The target is Cupin, from Mycobacterium.

Target sequence: MLYASRSLPSISAGGGRLADLLDLVVAPGALRWAAIEYAPGAEFAMHHTDTVDFDVVLSGSVDLILDDGAHRLAVGDGVVITGVDHAWLAGPQGCRLSVLTIGASPPDA

Starting antibody Fv, numbered sequentially along each chain: VH: EVQLLESGGGLVQPGGSLRLSCAASGFDFSRFAMSWVRQAPGKGLEWVSAIRYDGLKTYYADSVKGRFTISRDNSKNTLYLQMNSLRAEDTAVYYCARTRFFRPMTEKLWGRGTLVTVSS VL: QSVLTQPPSVSAAPGQKVTISCSGSSSNIGSNKVSWYQQLPGTAPKLLIYDNSKRASGIPDRFSGSKSGTSATLGITGLQTGDEADYYCGTWDSSTDEEVFGGGTKLTVL

Every structure and binding effect described here is computed, and none has been measured.

What happens with heavy R31I? This CDR-H1 arginine lies against target G69, A70 and H71, and hydrogen-bonds to H71 and the A70 backbone.

Predicted affinity is lower, so the starting design remains the running best. The mutant has no reliably modelled pose. Isoleucine cannot make side-chain hydrogen bonds, which this stretch of the target probably rewards.

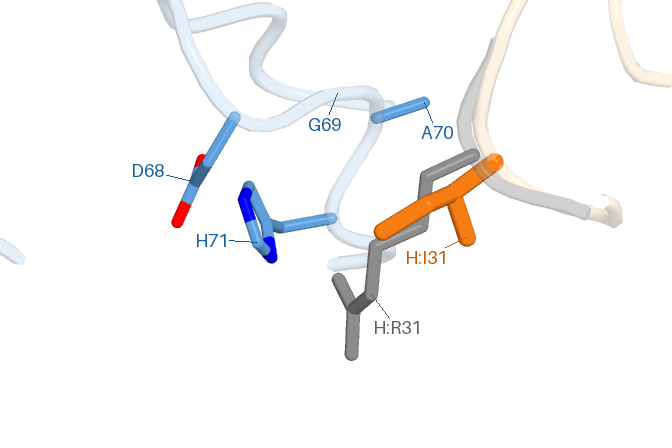
Heavy R31I beside target D68, G69, A70 and H71, with the old side chain gray, the new one orange and target residues blue. In every panel, a dashed line is a polar contact in that particular model; the text follows the consensus of the predictions, so the two can differ.

How does heavy D54Y fare together with light D51E? Heavy D54 in CDR-H2 only grazes target L89, while light D51 in CDR-L2 sits near the similarly charged target D85.

The mutant ranks lower and is set aside. Its placement on the target is uncertain. Glutamate preserves the like-charge pairing and tyrosine adds bulk, but either could be responsible.

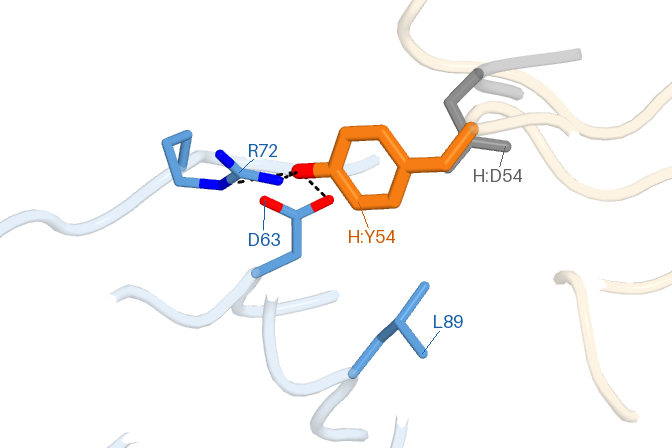
Heavy D54Y with target D63, R72 and L89.

What about light K33R with light D51K? K33 in CDR-L1 makes only faint contact with target M46 and D85, and D51 is the acid near D85.

This pair is predicted to bind more tightly and becomes the running best. Light R33 forms a salt bridge with target D85, and light K51 bridges to both D67 and D85, although light K54 loses its own bridge to D85. Turning repulsion into attraction at this acidic patch is the likely benefit.

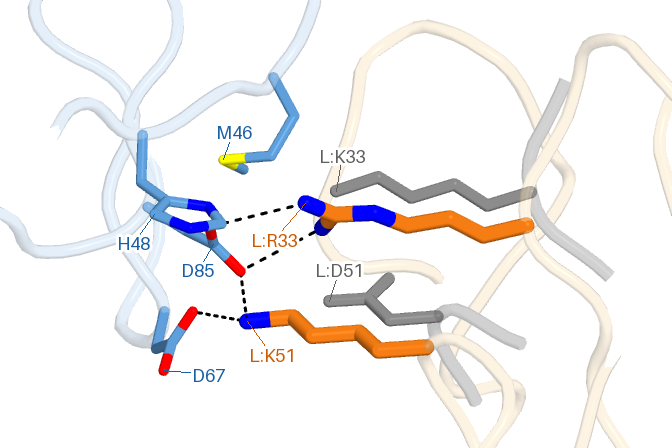
Light D51K and K33R with target M46, H48, D67 and D85.

What does heavy F101M do? In the running best, this CDR-H3 ring rests on target M46, I65 and A87.

The substitution is predicted to be harmless but no help, so F101 stays. Methionine keeps only the contact with target I65. A flexible hydrophobic chain apparently suffices here, perhaps because I65 is the partner that matters most.

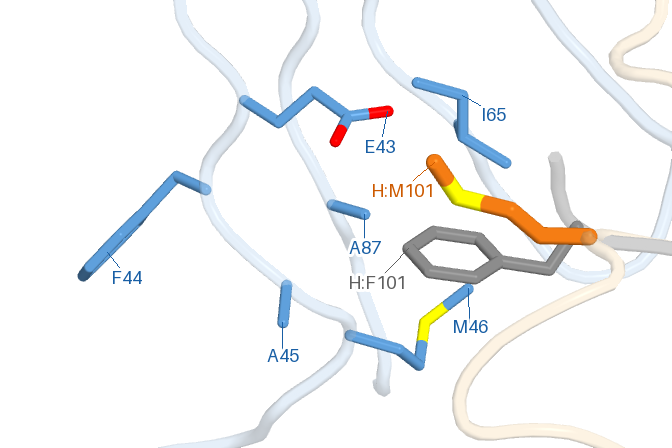
Heavy F101M with target E43, M46, I65 and A87.

What if heavy R31E, F32L, F101L and F102I come together? R31 hydrogen-bonds to target A70 and H71, and F32 lies on D68 and G69. F101 covers target M46, I65 and A87, and F102 touches E43 and I65.

Predicted affinity is far lower, and none is kept. No dependable pose emerges. The mutant trades aromatic rings for smaller side chains and puts an acid near target D68, all plausible costs that cannot be separated here.

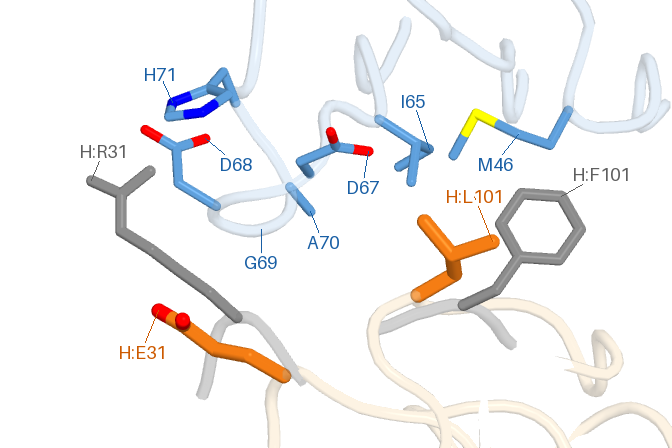
Heavy R31E and F101L with target M46, I65 and D67 through H71.

How do heavy R100P and F101Y perform? R100 in CDR-H3 lies against target L66 and forms a salt bridge with D67, while F101 contacts M46, I65 and A87.

They are predicted to stabilize the complex, and both enter the running best. Heavy P100 rests on target D67 without a salt bridge. Heavy Y101 retains the old ring's contacts and adds packing and a hydrogen bond with target E43, which heavy F102 no longer packs against. The new hydroxyl and a stiffer loop may together outweigh the lost charge pair.

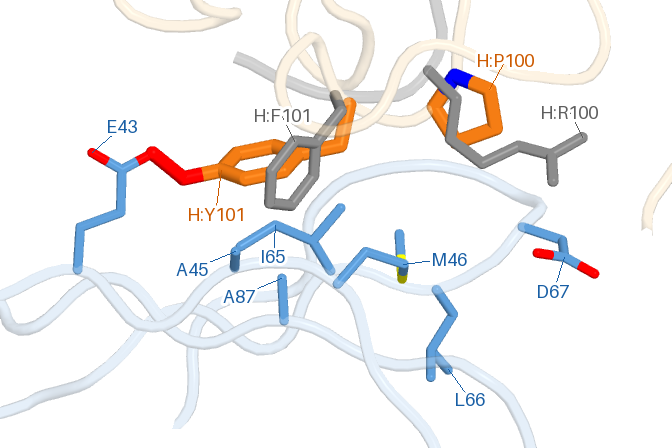
Heavy F101Y and R100P with target E43, M46, I65, L66, D67 and A87.

What comes of heavy Y53I, P104Y and E107K with light N32D? Heavy Y53 in CDR-H2 hydrogen-bonds to target D63 and contacts I65, A70 and L89. Heavy P104 and E107 in CDR-H3, and light N32 in CDR-L1, have no lasting target contact at this stage.

The mutant ranks higher, and all its substitutions carry forward. Heavy I53 keeps only packing against target D63 and L89. Heavy Y104 lies on target M46 and D85 and hydrogen-bonds to D67 and D85. Heavy K107 reaches target D67, light D32 stays out of contact, and heavy Y101 loses its packing on E43. Adding a hydrogen-bond donor and a positive charge beside the acidic patch is a plausible explanation, though no substitution is isolated.

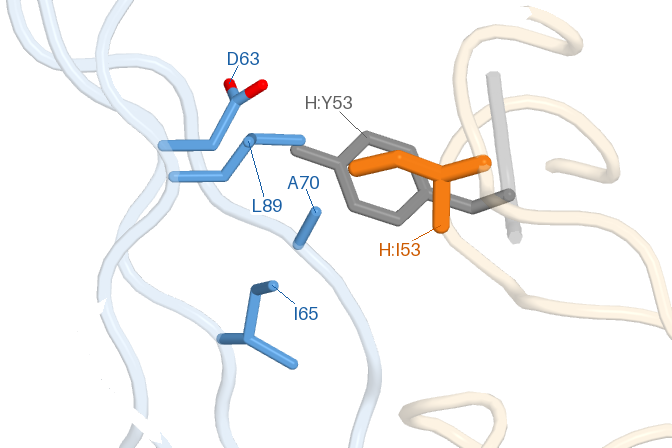
Heavy Y53I with target D63, I65, A70 and L89.

What is the effect of heavy Y101P with Y104A? Y101 hydrogen-bonds to target E43 and touches M46 and I65, while Y104 touches M46 and hydrogen-bonds to D67 and D85.

The pair is predicted to bind much more weakly, so both tyrosines stay. Heavy P101 touches only target I65, and heavy A104 makes no lasting contact. Heavy F102 settles onto target I65, A87 and L89, while heavy I53 leaves D63. That repacking apparently cannot replace the tyrosines' hydrogen bonds and their cover of M46.

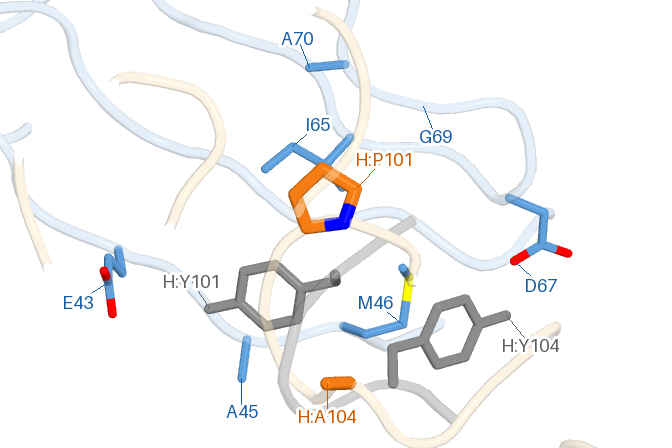
Heavy Y101P and Y104A with target E43, M46, I65 and D67.

And heavy I53K with P100M? I53 sits against target D63 and L89, and P100 against D67.

This mutant ranks far lower and is dropped. Its binding mode is unresolved. Lysine may be a poor neighbour for the hydrophobic target L89, or methionine may loosen a loop that proline held in shape.

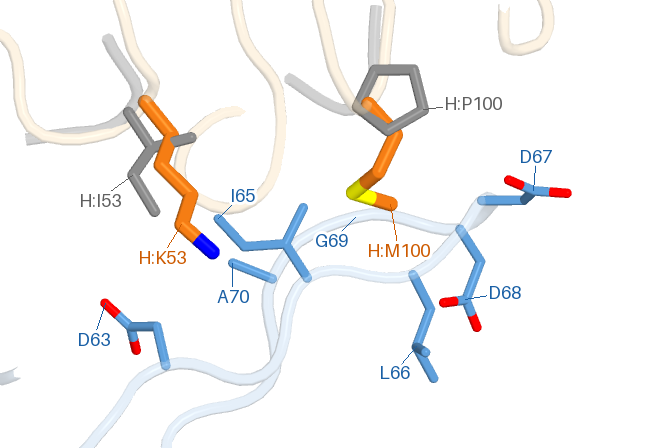
Heavy I53K and P100M, laid onto the earlier design's pose, with target D63, I65, L66 and D67.

Where do heavy R31F and light K51D lead? Heavy R31 hydrogen-bonds to target A70 and H71, and light K51 forms salt bridges with D67 and D85.

The combination is predicted to be harmful, leaving the running best unchanged. Heavy F31 keeps the backbone-to-backbone bond with target A70 and lies on A70 and R72, but the side-chain hydrogen bonds vanish. Light D51 faces like charges at target D67 and D85. Elsewhere, heavy K107 gains a bridge to D67, heavy Y101 packs against E43, and heavy K57 loses its bridge to E43. Both the missing bonds and the restored repulsion probably count against it.

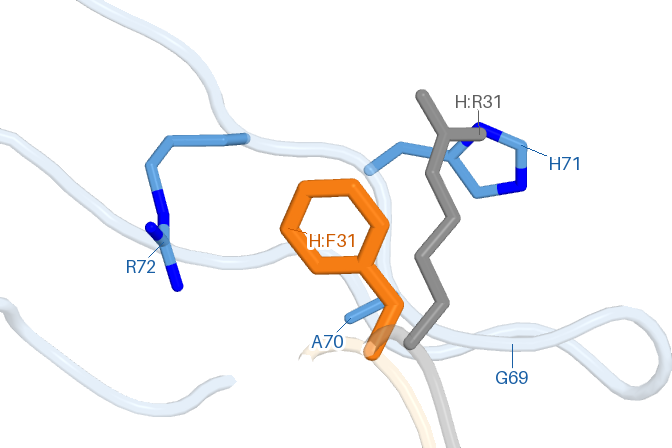
Heavy R31F with target G69, A70, H71 and R72.

What does light R33K do alone? R33 now hydrogen-bonds to target H48 as well as pairing with D85.

Predicted affinity is essentially unchanged, and R33 is retained. Lysine keeps the salt bridge to target D85 but loses the H48 bond, so either positive side chain seems adequate. This suggests that light D51K supplied most of the earlier light-chain gain.

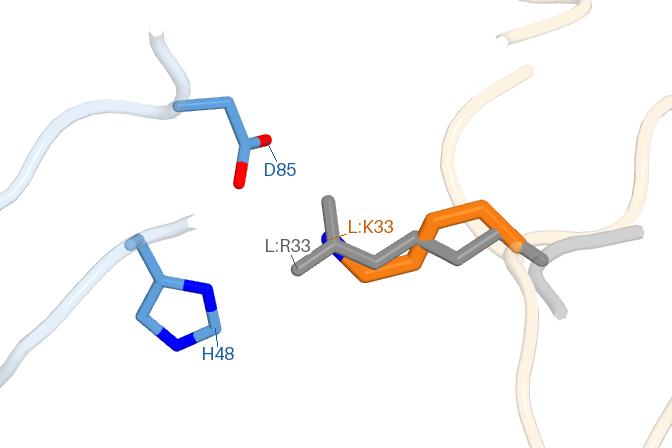
Light R33K with target H48 and D85.

What about heavy K108R, at a CDR-H3 position with no lasting target contact?

It is predicted to be helpful and joins the running best. The arginine also stays off the target. Heavy Y101 gains packing on target E43, and heavy Y104 and T106 on D67, while heavy K57 loses its bridge to E43. Any benefit is probably indirect, perhaps through the way the loop sits.

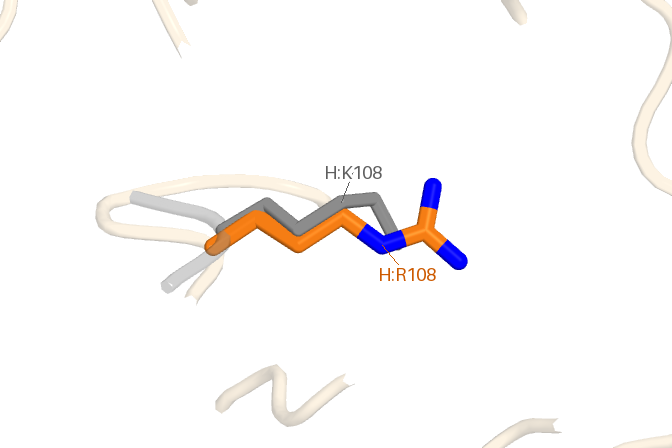
Heavy K108R, with no target residue close enough to be drawn.

How does heavy P100K fare, given that the proline rests on target D67?

It is predicted to destabilize the complex severely, so proline stays. The mutant cannot be placed reliably. Charge alone is an unlikely cause, since arginine once paired with D67 from here. The remodelled CDR-H3 may depend on proline's constrained backbone, which would also fit the mutant containing P100M.

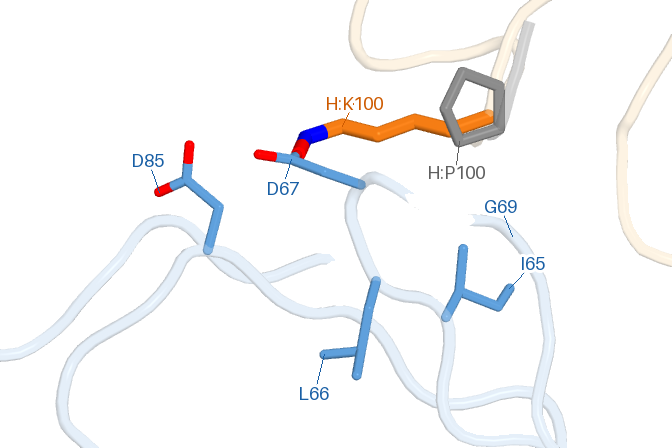
Heavy P100K with target I65, L66, D67, G69 and D85.

What happens when heavy F32Y accompanies heavy D54M? F32 in CDR-H1 lies on target D68 and G69, and D54 now touches L89.

Predicted affinity is much lower, and neither is adopted. The modelling settles on no clear pose. An added hydroxyl could crowd the target loop, or the aspartate could be supporting the CDR-H2 turn, and the two possibilities remain entangled.

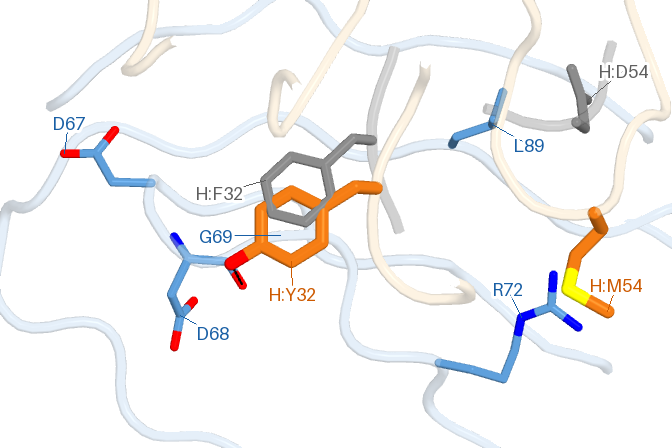
Heavy F32Y and D54M with target D67, D68, G69, R72 and L89.

And heavy F32P by itself, replacing that same ring on target D68 and G69?

The mutant ranks far lower, and F32 is kept. There is no trustworthy pose to inspect. Glycine leaves the target backbone exposed for a flat ring to lie on. Proline probably forfeits that fit and may also distort the backbone beside heavy R31.

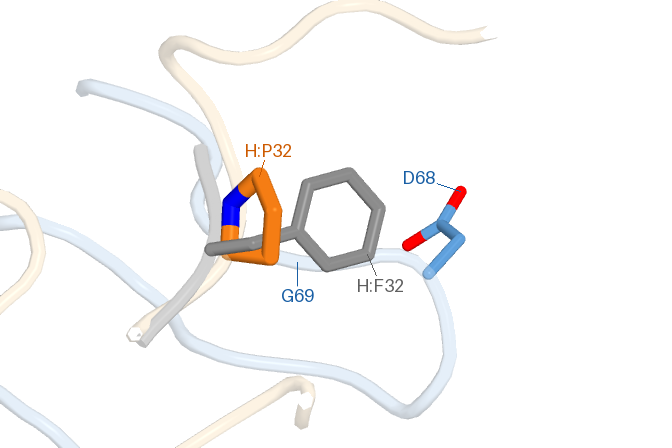
Heavy F32P with target D68 and G69.

What does heavy F102Y bring to a CDR-H3 position that only brushes target E43?

This mutant is predicted to bind more tightly and becomes the running best. Tyrosine still only brushes E43, so the contacts do not explain the gain.

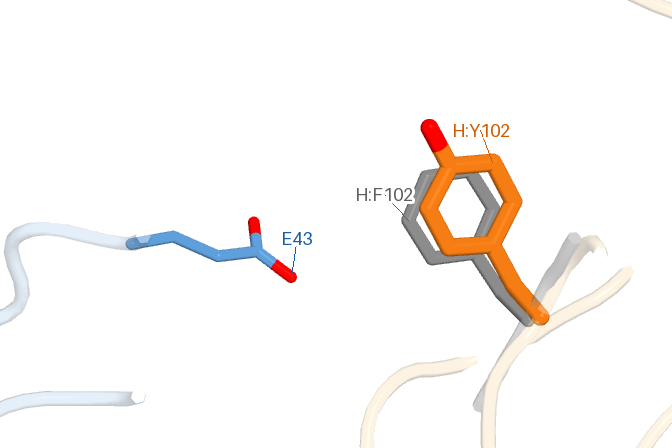
Heavy F102Y with target E43.

Which design is best overall? The F102Y mutant ranks far higher than the start, and its interface is modelled with confidence. It carries heavy Y53I, R100P, F101Y, F102Y, P104Y, E107K and K108R, with light N32D, K33R and D51K.

Its sequence is: VH: EVQLLESGGGLVQPGGSLRLSCAASGFDFSRFAMSWVRQAPGKGLEWVSAIRIDGLKTYYADSVKGRFTISRDNSKNTLYLQMNSLRAEDTAVYYCARTPYYRYMTKRLWGRGTLVTVSS VL: QSVLTQPPSVSAAPGQKVTISCSGSSSNIGSDRVSWYQQLPGTAPKLLIYKNSKRASGIPDRFSGSKSGTSATLGITGLQTGDEADYYCGTWDSSTDEEVFGGGTKLTVL

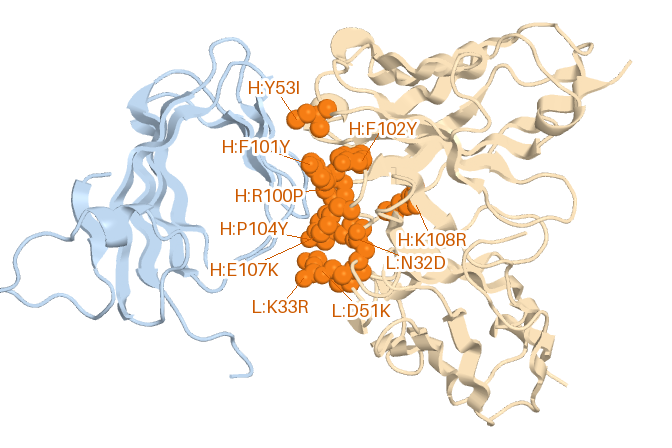
The whole final complex, with the target pale blue, the binder pale orange and side chains that differ from the start as orange spheres.

So what does this target want from a binder? The predictions favor positive charges and hydrogen-bond donors around target D67 and D85, supplied by lysine at light 51, arginine or lysine at light 33, and tyrosine at heavy 104. Along target D68 to H71, they favor heavy R31 for its hydrogen bonds and its final salt bridge to D68, with phenylalanine at heavy 32 lying on the loop.

The patch at target M46, I65 and A87 suits a sizeable hydrophobic side chain at heavy 101, and tyrosine there can also bond to E43. Heavy R52 pairs with E43 and joins heavy I53 against L89. Proline is favored at heavy 100, as are tyrosine at heavy 102 and arginine at heavy 108, for less evident reasons.

The predictions argue against an acid at light 51, isoleucine at heavy 31, proline at heavy 32, lysine at heavy 100, and stripping the tyrosines from heavy 101 and 104 together.